# Nanobody substitutions against a FadR family transcriptional regulator

The target is a FadR family transcriptional regulator, with this sequence: MGKLMTQRSDRPSKRTGTKLHPIAETLQAANTGVAQAVVNRILDLVRTGMLRSGDRLPSERELIEILNISRPSLREAIRALSTLGVVDSRHGGGAYITSLDARTLLAPLDFFLSLTPSNLADVFESRRIIEIEIARKAAVNAGDADVEALNGMLVAHENVLADPVGFRILDAQFHGRLWHMSGNTVLDRIAYGLYNMGLDVRRRATEDIALIRRSLGEHKRIVRAVADHDAVGAAEAMSAHLDHIEESTRAMIESDVAALSRISALRR

The starting nanobody, numbered sequentially rather than by an antibody scheme, is: EVQLVESGGGLVQAGESLRLSCAASGSISDYPSMGWYRQPPGKQREGVAAISNMGYTIYAESVKGRFAISKANAKNTVYLQMNSLRPEDTAVYYCKVSTPSDDYWGQGTQVTVSS

Backbone model:
């Protein structure tokens, strides 16, 4: 296994007496490609499982020595990996491989969805496909401990009907438990990403206490079907819940657009 | 309050088709979902198919590709088209309507599939 981009061209050429411009070669080689090679190498180690979630990278000093690269090139590579959500710096120093989960990798897409409400239907179509199957699997897989945990979450929801922030936290925990109960870690990660797509767009709809109360009733129907091991009923209850959330989110967006248009017209 | 009346059951040969109907006393466009369950002889009631108010359809794996659920809002009726019937499909079939607060069930219609 060879080294990652291991050198800058800052040494004089071995061809003394030849018309080379070592400074030009050094400048061309020093800062381009080296950082990217380090990024690609670390990504390969993650992809092959040689670096796993939670693993600590060697220190900057060690990496500079091992890879024979400049500190600026290493810092550029680490910054790029951090931006990709692959590496994180922790209190106490060091750079660590992150959990590598979909919530980190899908964050930029959530921003695009917040700018373009017309993508809402695509998100909910995708959520239906994934989360209806998850609900079906959750009903098949449910054990007594799962049902007890879900019922406990329903009780907690009752205590936050006037607390939209508390409700959103508990809503995420409730759905997260169902995703986990599917028994498929890939479905779990995909559902998490889809759930968080457009969350900022849905925020205002999830602050209406009447809609919060309706969502609690829908959660109770899902839990009843899951507890009864009724796969068709669980899928149906989840589908109805997603229909409600899409409809209320769309109505909120349309109301906001209409209000802004009226304000603009009045100022003219 | 919601009354449901199933019809279309009967005795058929394996491989044949039947169409079940469920007429509701209220407007079915007001319900979040409607569906069909069945209870085979000596077994627990199991879900067969459901359709949401927005028209999304859900099927048990054992009937996917053979059964089709649909609704006619103008007739307040939900249908279950059952094709390629098998002896294992023998059961009492129940219509179900879900509201946010309650579930309502029909009295059931017998479907018997002989080999």
């Amino acid at each position: 296994m060879g080294k990652l981009m291991t050198q800058r061209s800052d040494r004089p050429s071995k061809r003394t007496g030849t018309k080379l411009h070592p400074i030009a070669e050094t400048l061309q080689a020093a800062n381009t490609g080296v950082a990217q090679a380090v990024v690609n190498r670390i990504l390969d180690l993650v992809r092959t499982g040689m670096l796993r979630s939670g693993d600590r990278l060697p220190s900057e000093r060690e990496l500079i020595e091992i890879l024979n690269i400049s500190r600026p090139s290493l810092r550029e590579a680490i910054r790029a990996l951090s931006t990709l959500g692959v590496v994180d710096s922790r209190h106490g120093g060091g750079a660590y491989i992150t959990s590598l989960d979909a919530r980190t990798l899908l964050a930029p897409l959530d921003f695009f969805l917040s700018l373009t409400p017309s993508n809402l239907a695509d998100v909910f179509e995708s959520r239906r496909i994934i989360e209806i199957e998850i609900a079906r699997k959750a009903a098949v897989n449910a054990g007594d401990a799962d049902v007890e945990a879900l019922n406990g979450m329903l009780v907690a929801h009752e205590n936050v009907l006037a607390d939209p922030v508390g409700f959103r936290i508990l809503d995420a925990q409730f759905h997260g438990r169902l995703w986990h109960m599917s028994g498929n870690t890939v479905l779990d990660r995909i559902a998490y990403g889809l759930y968080n797509m457009g969350l900022d767009v849905r925020r205002r709809a999830t602050e209406d206490i009447a809609l919060i109360r309706r969502s609690l009733g829908e959660h109770k129907r899902i839990v009843r079907a899951v507890a009864d091991h009724d796969a068709v009923g669980a899928a149906e209850a989840m589908s109805a819940h997603l229909d409600h959330i899409e409809e209320s989110t769309r109505a909120m967006i349309e109301s906001d657009v209409a209000a802004l248009s009226r304000i603009s017209a009045l100022r003219r | 309050e919601v009354q449901l009346v199933e019809s279309g059951g009967g005795l058929v040969q394996a491989g044949e088709s039947l169409r079940l109907s469920c007429a509701a006393s209220g407007s079915i466009s007001d319900y979040p979902s409607m569906g069909w369950y069945r209870q085979p002889p000596g077994k627990q009631r199991e879900g067969v198919a459901a359709i949401s108010n927005m028209g999304y359809t859900i099927y048990a794996e054992s009937v996917k590709g053979r059964f089709a659920i649909s609704k006619a809002n103008a007739k307040n009726t939900v249908y279950l088209q059952m094709n390629s019937l098998r002896p294992e499909d023998t059961a009492v079939y129940y219509c179900k309507v879900s509201t946010p607060s309650d579930d309502y069930w029909g009295q059931g219609t017998q479907v018997t599939v002989s080999s």

Every structure and binding outcome here is a prediction from a computer model of the interface, not a measurement.

## Step 1: S33A+S52Q

Following S33A+S52Q, the nanobody is predicted to bind much more weakly. In the starting design, Ser33 in CDR1 hydrogen-bonds to the target's Glu236 and rests against it, while Ser52 in CDR2 hydrogen-bonds to the target's Asp243. Both small hydroxyl side chains thus meet acids on a helix.

Alanine has no hydroxyl, and glutamine needs considerably more room than serine. The model finds no reliable placement for the variant, so there are no new contacts to inspect, and this step cannot say which substitution is responsible. The starting design stays.

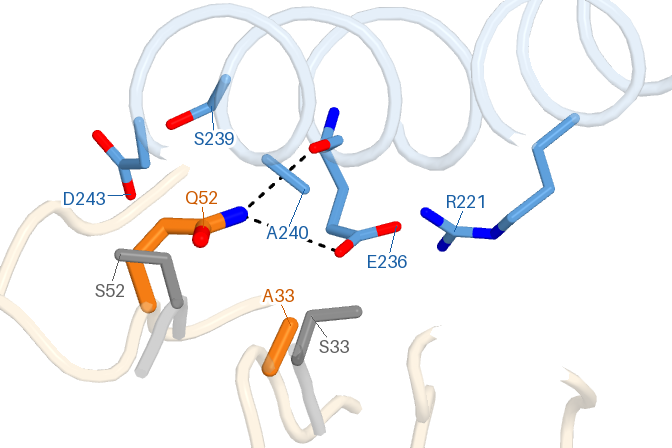
S33A+S52Q near the target's Glu236 and Asp243, with old side chains in gray, new ones in orange and target residues in blue. These views use one predicted model apiece and draw its polar contacts as dashes; the text counts only contacts that most of the models share.

## Step 2: S33Y

Against the target, the S33Y form is expected to perform far worse than the starting design. Tyrosine keeps a hydroxyl but carries it at the far end of an aromatic ring, so it cannot simply take over serine's hydrogen bond to the target's Glu236. Again, no trustworthy binding arrangement emerges. The likely reason is that the ring does not fit where CDR1 approaches the helix, and the substitution is dropped.

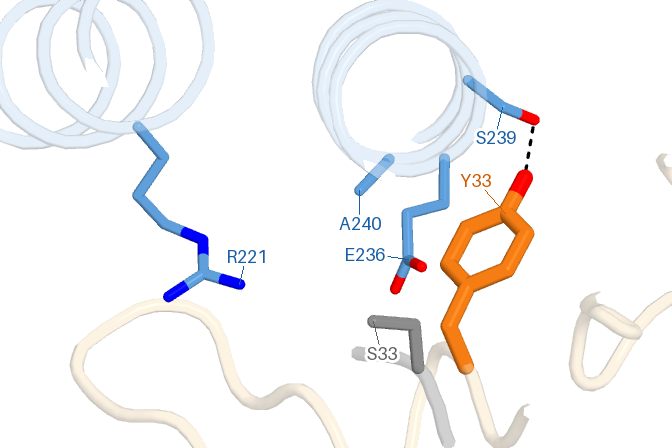
S33Y beside the target's Arg221, Glu236, Ser239 and Ala240.

## Step 3: A50V

In simulations of the complex, the A50V variant is predicted to bind less favorably than the starting design. Ala50 in CDR2 also lies against the target's Glu236, and valine keeps that contact. The losses are elsewhere: the nanobody's framework Tyr37 stops packing against the target's Asp230, and Ser52 loses its hydrogen bond to the target's Asp243.

A branched side chain may hold the two surfaces slightly apart, which would explain why its neighbors are disturbed. Ala50 stays.

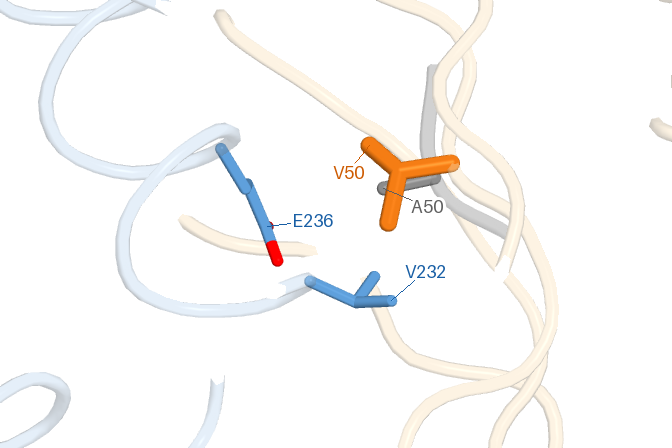
A50V with the target's Val232 and Glu236.

## Step 4: P100N

On this prediction, P100N would leave binding about the same. Pro100 in CDR3 only grazes the target's Arg221. Asparagine does more, settling against the target's Arg214 and Gly217 and hydrogen-bonding to the backbone of Glu218.

Extra contacts do not automatically add up to a gain. Perhaps they are offset by the cost of pulling an amide out of water, or of ordering a loop that proline no longer stiffens. The starting design remains the best design so far.

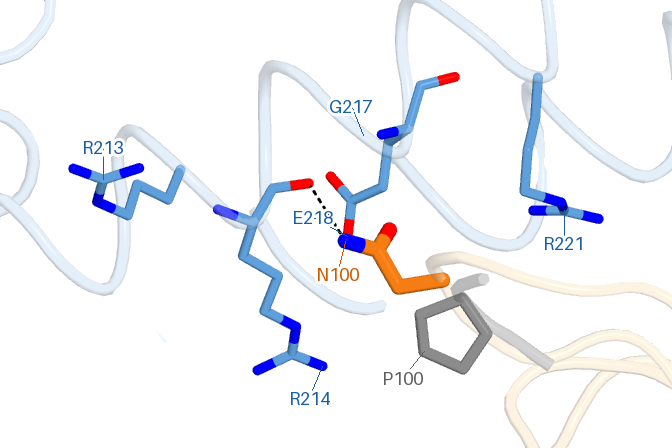
P100N among the target's Arg214, Gly217, Glu218 and Arg221.

## Step 5: Y56I

Y56I appears to matter little for predicted binding. Tyr56 in CDR2 leans on the target's Ile132, whereas the isoleucine that replaces it meets Arg128, one helical turn away. The nanobody's Ser52 also loses its hydrogen bond to the target's Asp243.

One packing contact seems to be about as good as the other, so neither the aromatic ring nor that hydrogen bond looks essential. The substitution is not carried forward.

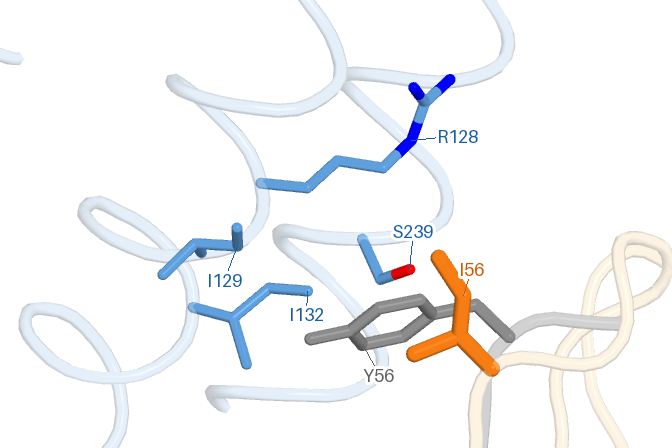
Y56I next to the target's Arg128 and Ile132.

## Step 6: S33A+P100N

Computed against the best design so far, S33A+P100N comes out positive for binding. Ala33 gives up the hydrogen bond to the target's Glu236 but still nestles against it. Asn100 lies on the target's Gly217 and uses its own backbone to hydrogen-bond to Arg224.

The wider interface rearranges too. The nanobody's Pro32 now meets the target's Arg221, Ser52 meets Glu236, and Lys96 forms a salt bridge with Asp230. In exchange, the nanobody's Ser52 and Met54 let go of Asp243, and Ser98 loses its hydrogen bond to Arg221.

Since P100N alone changes little, Ala33 evidently contributes, though it may need Asn100 to do so. A methyl group could let the nanobody sit more comfortably on the helix. This also suggests that Gln52 was the trouble in step 1. Both substitutions are kept, giving a new best design so far.

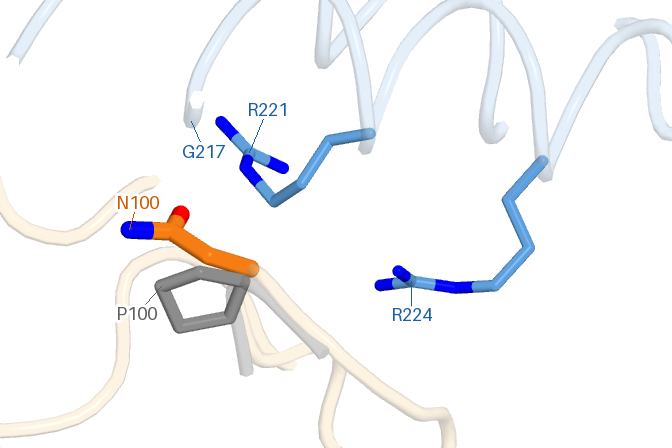
P100N with the target's Gly217, Arg221 and Arg224, showing the old binder laid onto the new pose.

## Step 7: S98F

Following S98F, the modelled nanobody binds much more weakly than the best design so far. Ser98 in CDR3 only brushes the target's Arg221 and Arg224, which might suggest room for something larger. Phenylalanine, however, ends up against the target's Glu236.

The nanobody's Met54 regains the target's Asp243, but Ser52 leaves Glu236, and the backbone hydrogen bonds from Tyr59 to the target's Arg136 and from Thr99 to its Arg224 disappear. The ring probably crowds the center of the site and unseats both CDR2 and CDR3. Ser98 stays.

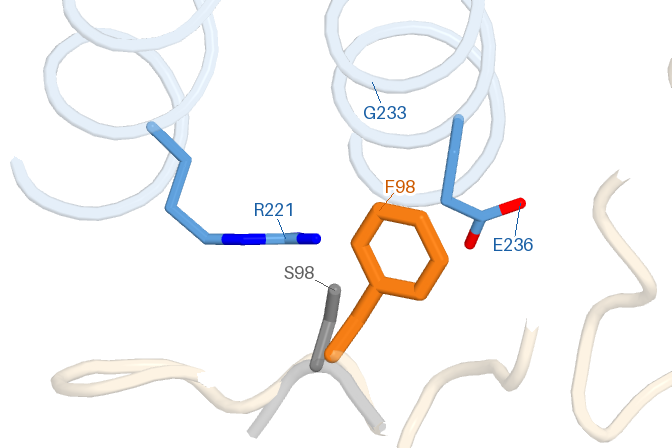
S98F near the target's Arg221, Gly233 and Glu236, showing the old binder laid onto the new pose.

## Step 8: P32W+S52V

The P32W+S52V form is predicted to perform far worse against the target than the best design so far. Pro32 in CDR1 sits against the target's Arg221, and Ser52 against its Glu236. Tryptophan adds a great deal of bulk and removes proline's restraint on the loop, while valine puts a branched, nonpolar group beside an acid.

The model cannot place this variant with confidence. Crowding is a reasonable guess, but either substitution could be the cause, and neither is kept.

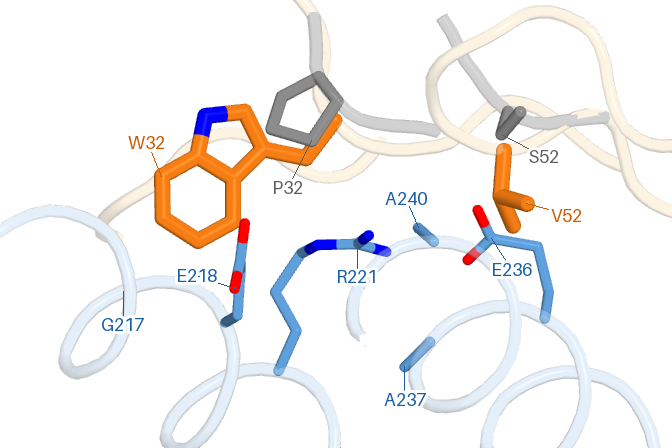
P32W+S52V near the target's Arg221, Glu236 and Ala240, showing the variant laid onto the earlier design's pose.

## Step 9: Y56R

In simulations, the Y56R variant is predicted to bind more favorably than the best design so far. At this stage Tyr56 rests on the target's Ile132 and Ser239. Arginine instead lies against the target's Arg128 and Asp243 and forms a salt bridge with the aspartate. The nanobody's Met54 also returns to Asp243.

The new positive charge is close to that of Arg128, but the salt bridge apparently outweighs any repulsion. Isoleucine also reached Arg128 in step 5, with no gain, which points to charge pairing as the useful addition. Y56R joins S33A+P100N in the new best design so far.

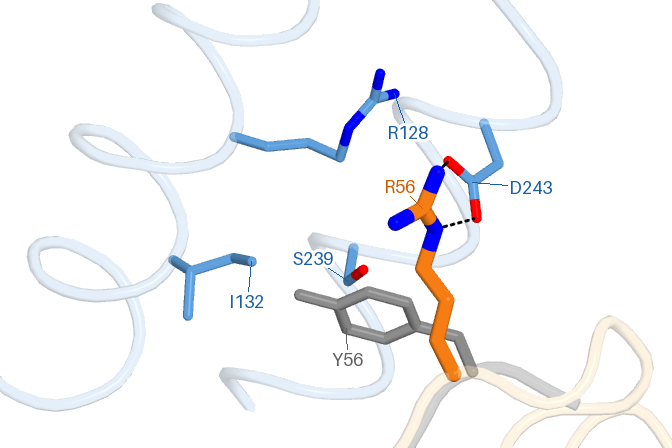
Y56R among the target's Arg128, Ile132, Ser239 and Asp243.

## Step 10: N100P+S101R

On this prediction, N100P+S101R would make binding much weaker. In the best design so far, Asn100 lies on the target's Gly217, and the backbones of Asn100 and Ser101 hydrogen-bond to the target's Arg224. In the variant the nanobody shifts: Pro100 just grazes the target's Arg262, and Arg101 finds no lasting partner. The nanobody's Ser98 and Asp102 lose their hydrogen bonds to Arg224 as well.

Proline may restrict the loop shape that cradles Arg224, and a new arginine may be repelled by this basic patch. Their effects cannot be separated here, and both are discarded.

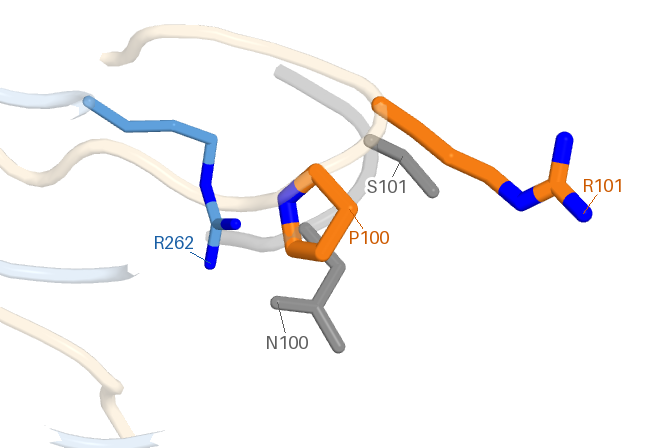
N100P+S101R with the target's Arg262, showing the old binder laid onto the new pose.

## Step 11: S98H+S101P

S98H+S101P appears detrimental to predicted binding. In the best design so far, Ser98 hydrogen-bonds to both Arg221 and Arg224 of the target. Histidine bonds to and leans on Arg221 but misses Arg224, and Pro101 loses the backbone bond that serine made to Arg224.

The nanobody's Thr99 also releases Arg224, Pro32 leaves the target's Arg221, and Lys96 loses its salt bridge to Asp230. A bulkier residue at 98, a more constrained backbone at 101, or both could be distorting CDR3. Both serines stay.

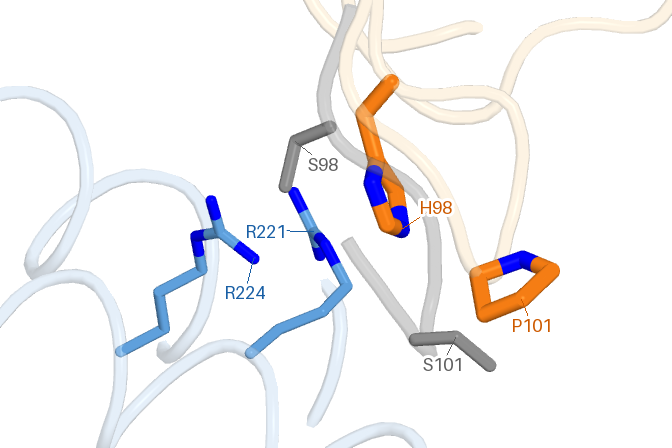
S98H+S101P beside the target's Arg221 and Arg224.

## Step 12: I58V+T99P

Computed against the best design so far, I58V+T99P is negative for binding. Ile58 in CDR2 covers the target's Val232, Ala235 and Glu236, and the shorter valine keeps only the last two. In CDR3, Pro99 lacks Thr99's backbone hydrogen bond to the target's Arg224. The nanobody's Ser98 and Asn100 lose their bonds to that arginine too, and Asn100 lifts off Gly217.

Most of the disruption surrounds position 99, so the proline is the likelier culprit, although this pair does not isolate it. Neither substitution is kept.

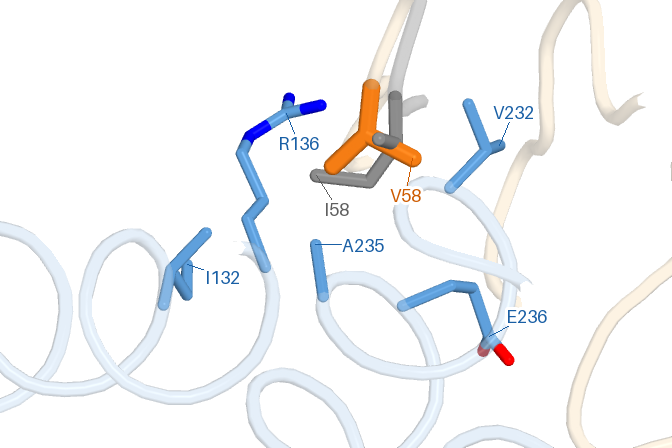
I58V with the target's Val232, Ala235 and Glu236.

## Step 13: S101A

Following S101A, the nanobody is expected to bind about as strongly as before. Ala101 makes the same backbone hydrogen bond to the target's Arg224 as Ser101 does, so the hydroxyl seems dispensable.

Together with steps 10 and 11, this suggests that position 101 mainly needs to keep its backbone in place. With no gain, Ser101 stays.

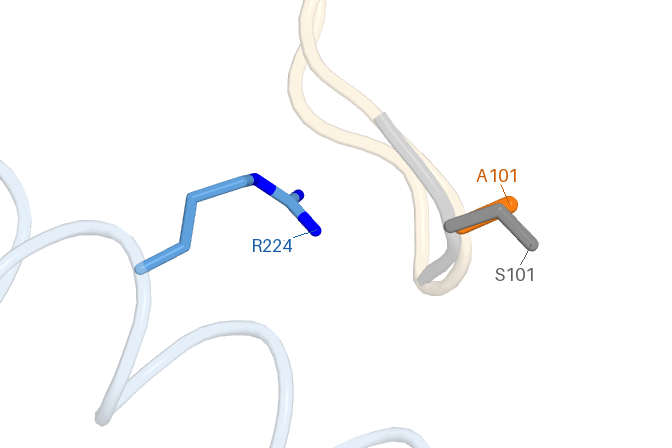
S101A next to the target's Arg224.

## Step 14: A33V

Against the target, the modelled A33V form performs worse than the best design so far. Valine touches the target's Glu236 just as alanine does, so the contacts alone do not explain the drop.

Size is a plausible reason: serine and alanine are accommodated at position 33, while valine and tyrosine both lose ground. Ala33 stays.

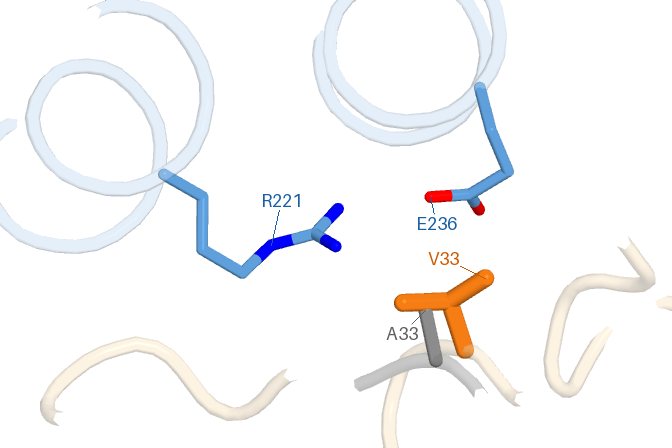
A33V beside the target's Arg221 and Glu236.

## Step 15: R56N+S98D

In simulations, the R56N+S98D variant is expected to bind far less favorably than the best design so far. It adopts a different pose altogether. Asn56 hydrogen-bonds to the target's Asp256 in place of Arg56's salt bridge to Asp243. Asp98 pairs with the target's Arg262 and touches Ile263, leaving Ser98's partners, Arg221 and Arg224.

An acid near two arginines sounds attractive, but the model does not form that pairing. Losing the charge at 56, adding one at 98, or both may undermine the original arrangement. Neither substitution is carried forward.

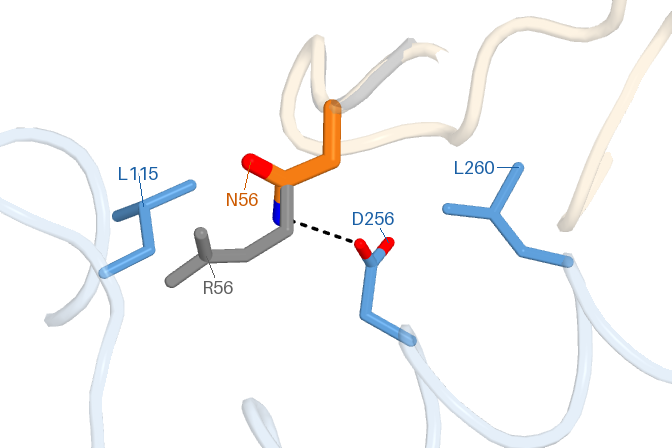
R56N near the target's Leu115, Asp256 and Leu260, showing the old binder laid onto the new pose.

## Step 16: S52N+I58V

On this prediction, S52N+I58V would make little difference to binding. Ser52 rests on the target's Glu236, whereas asparagine only skims Glu236, Ser239, Ala240 and Asp243. This time Val58 keeps all of isoleucine's partners on the target: Val232, Ala235 and Glu236.

Both substitutions seem tolerated, at least together, which adds to the suspicion that Pro99 caused the loss in step 12. The best design so far is unchanged.

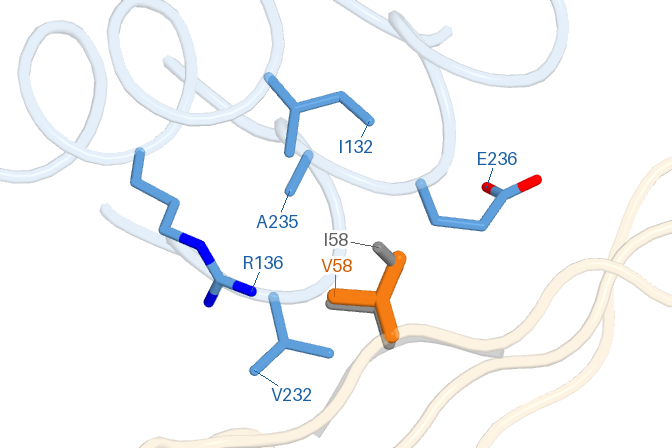
I58V against the target's Val232, Ala235 and Glu236.

## The final design and what the predictions favor

The best design overall is the one from step 9, carrying S33A+Y56R+P100N. Its interface is modelled with confidence, and it is predicted to bind far better than the starting nanobody.

Its sequence is: EVQLVESGGGLVQAGESLRLSCAASGSISDYPAMGWYRQPPGKQREGVAAISNMGRTIYAESVKGRFAISKANAKNTVYLQMNSLRPEDTAVYYCKVSTNSDDYWGQGTQVTVSS

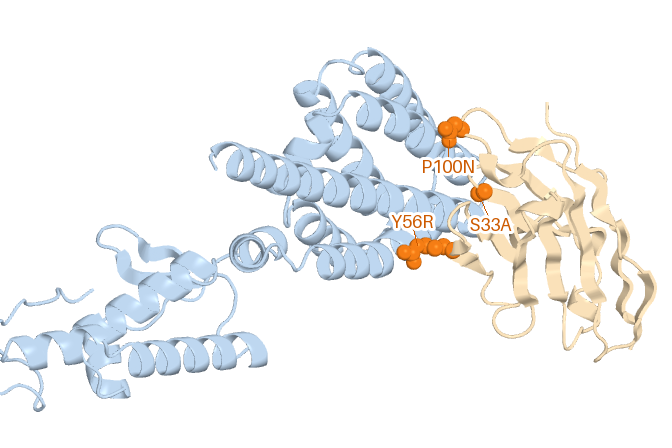
The whole final complex, with the target in pale blue, the nanobody in pale orange and the side chains that differ from the start as orange spheres.

The site is mostly helical and rich in charge. Around the target's Glu236, the predictions favor small side chains: alanine at nanobody positions 33 and 50, and serine at 52, where asparagine also seems acceptable. Next to them, an aliphatic residue at 58 covers the target's Val232 and Ala235, and Pro32 rests on its Arg221.

At the edges, the predictions favor charge pairing. The nanobody's Arg56 pairs with the target's Asp243, which Met54 also touches, while Lys96 and Tyr37 hold the target's loop residue Asp230. The backbone of the nanobody's Tyr59 adds a hydrogen bond to the target's Arg136.

In CDR3, they favor a loop that can wrap the target's Arg224. Ser98 hydrogen-bonds to it and to Arg221, the backbone from Thr99 through Asp102 bonds to it, and Asp103 supplies a salt bridge despite lying near the target's Asp228. Asn100 fits against the target's Gly217, and either serine or alanine serves at 101.

The clearest things to avoid are added bulk at nanobody positions 33 and 50 and a large ring at 98. Prolines at 99 to 101, arginine at 101, aspartate at 98, tryptophan at 32, and glutamine or valine at 52 also deserve caution, though their predicted losses all come from paired substitutions.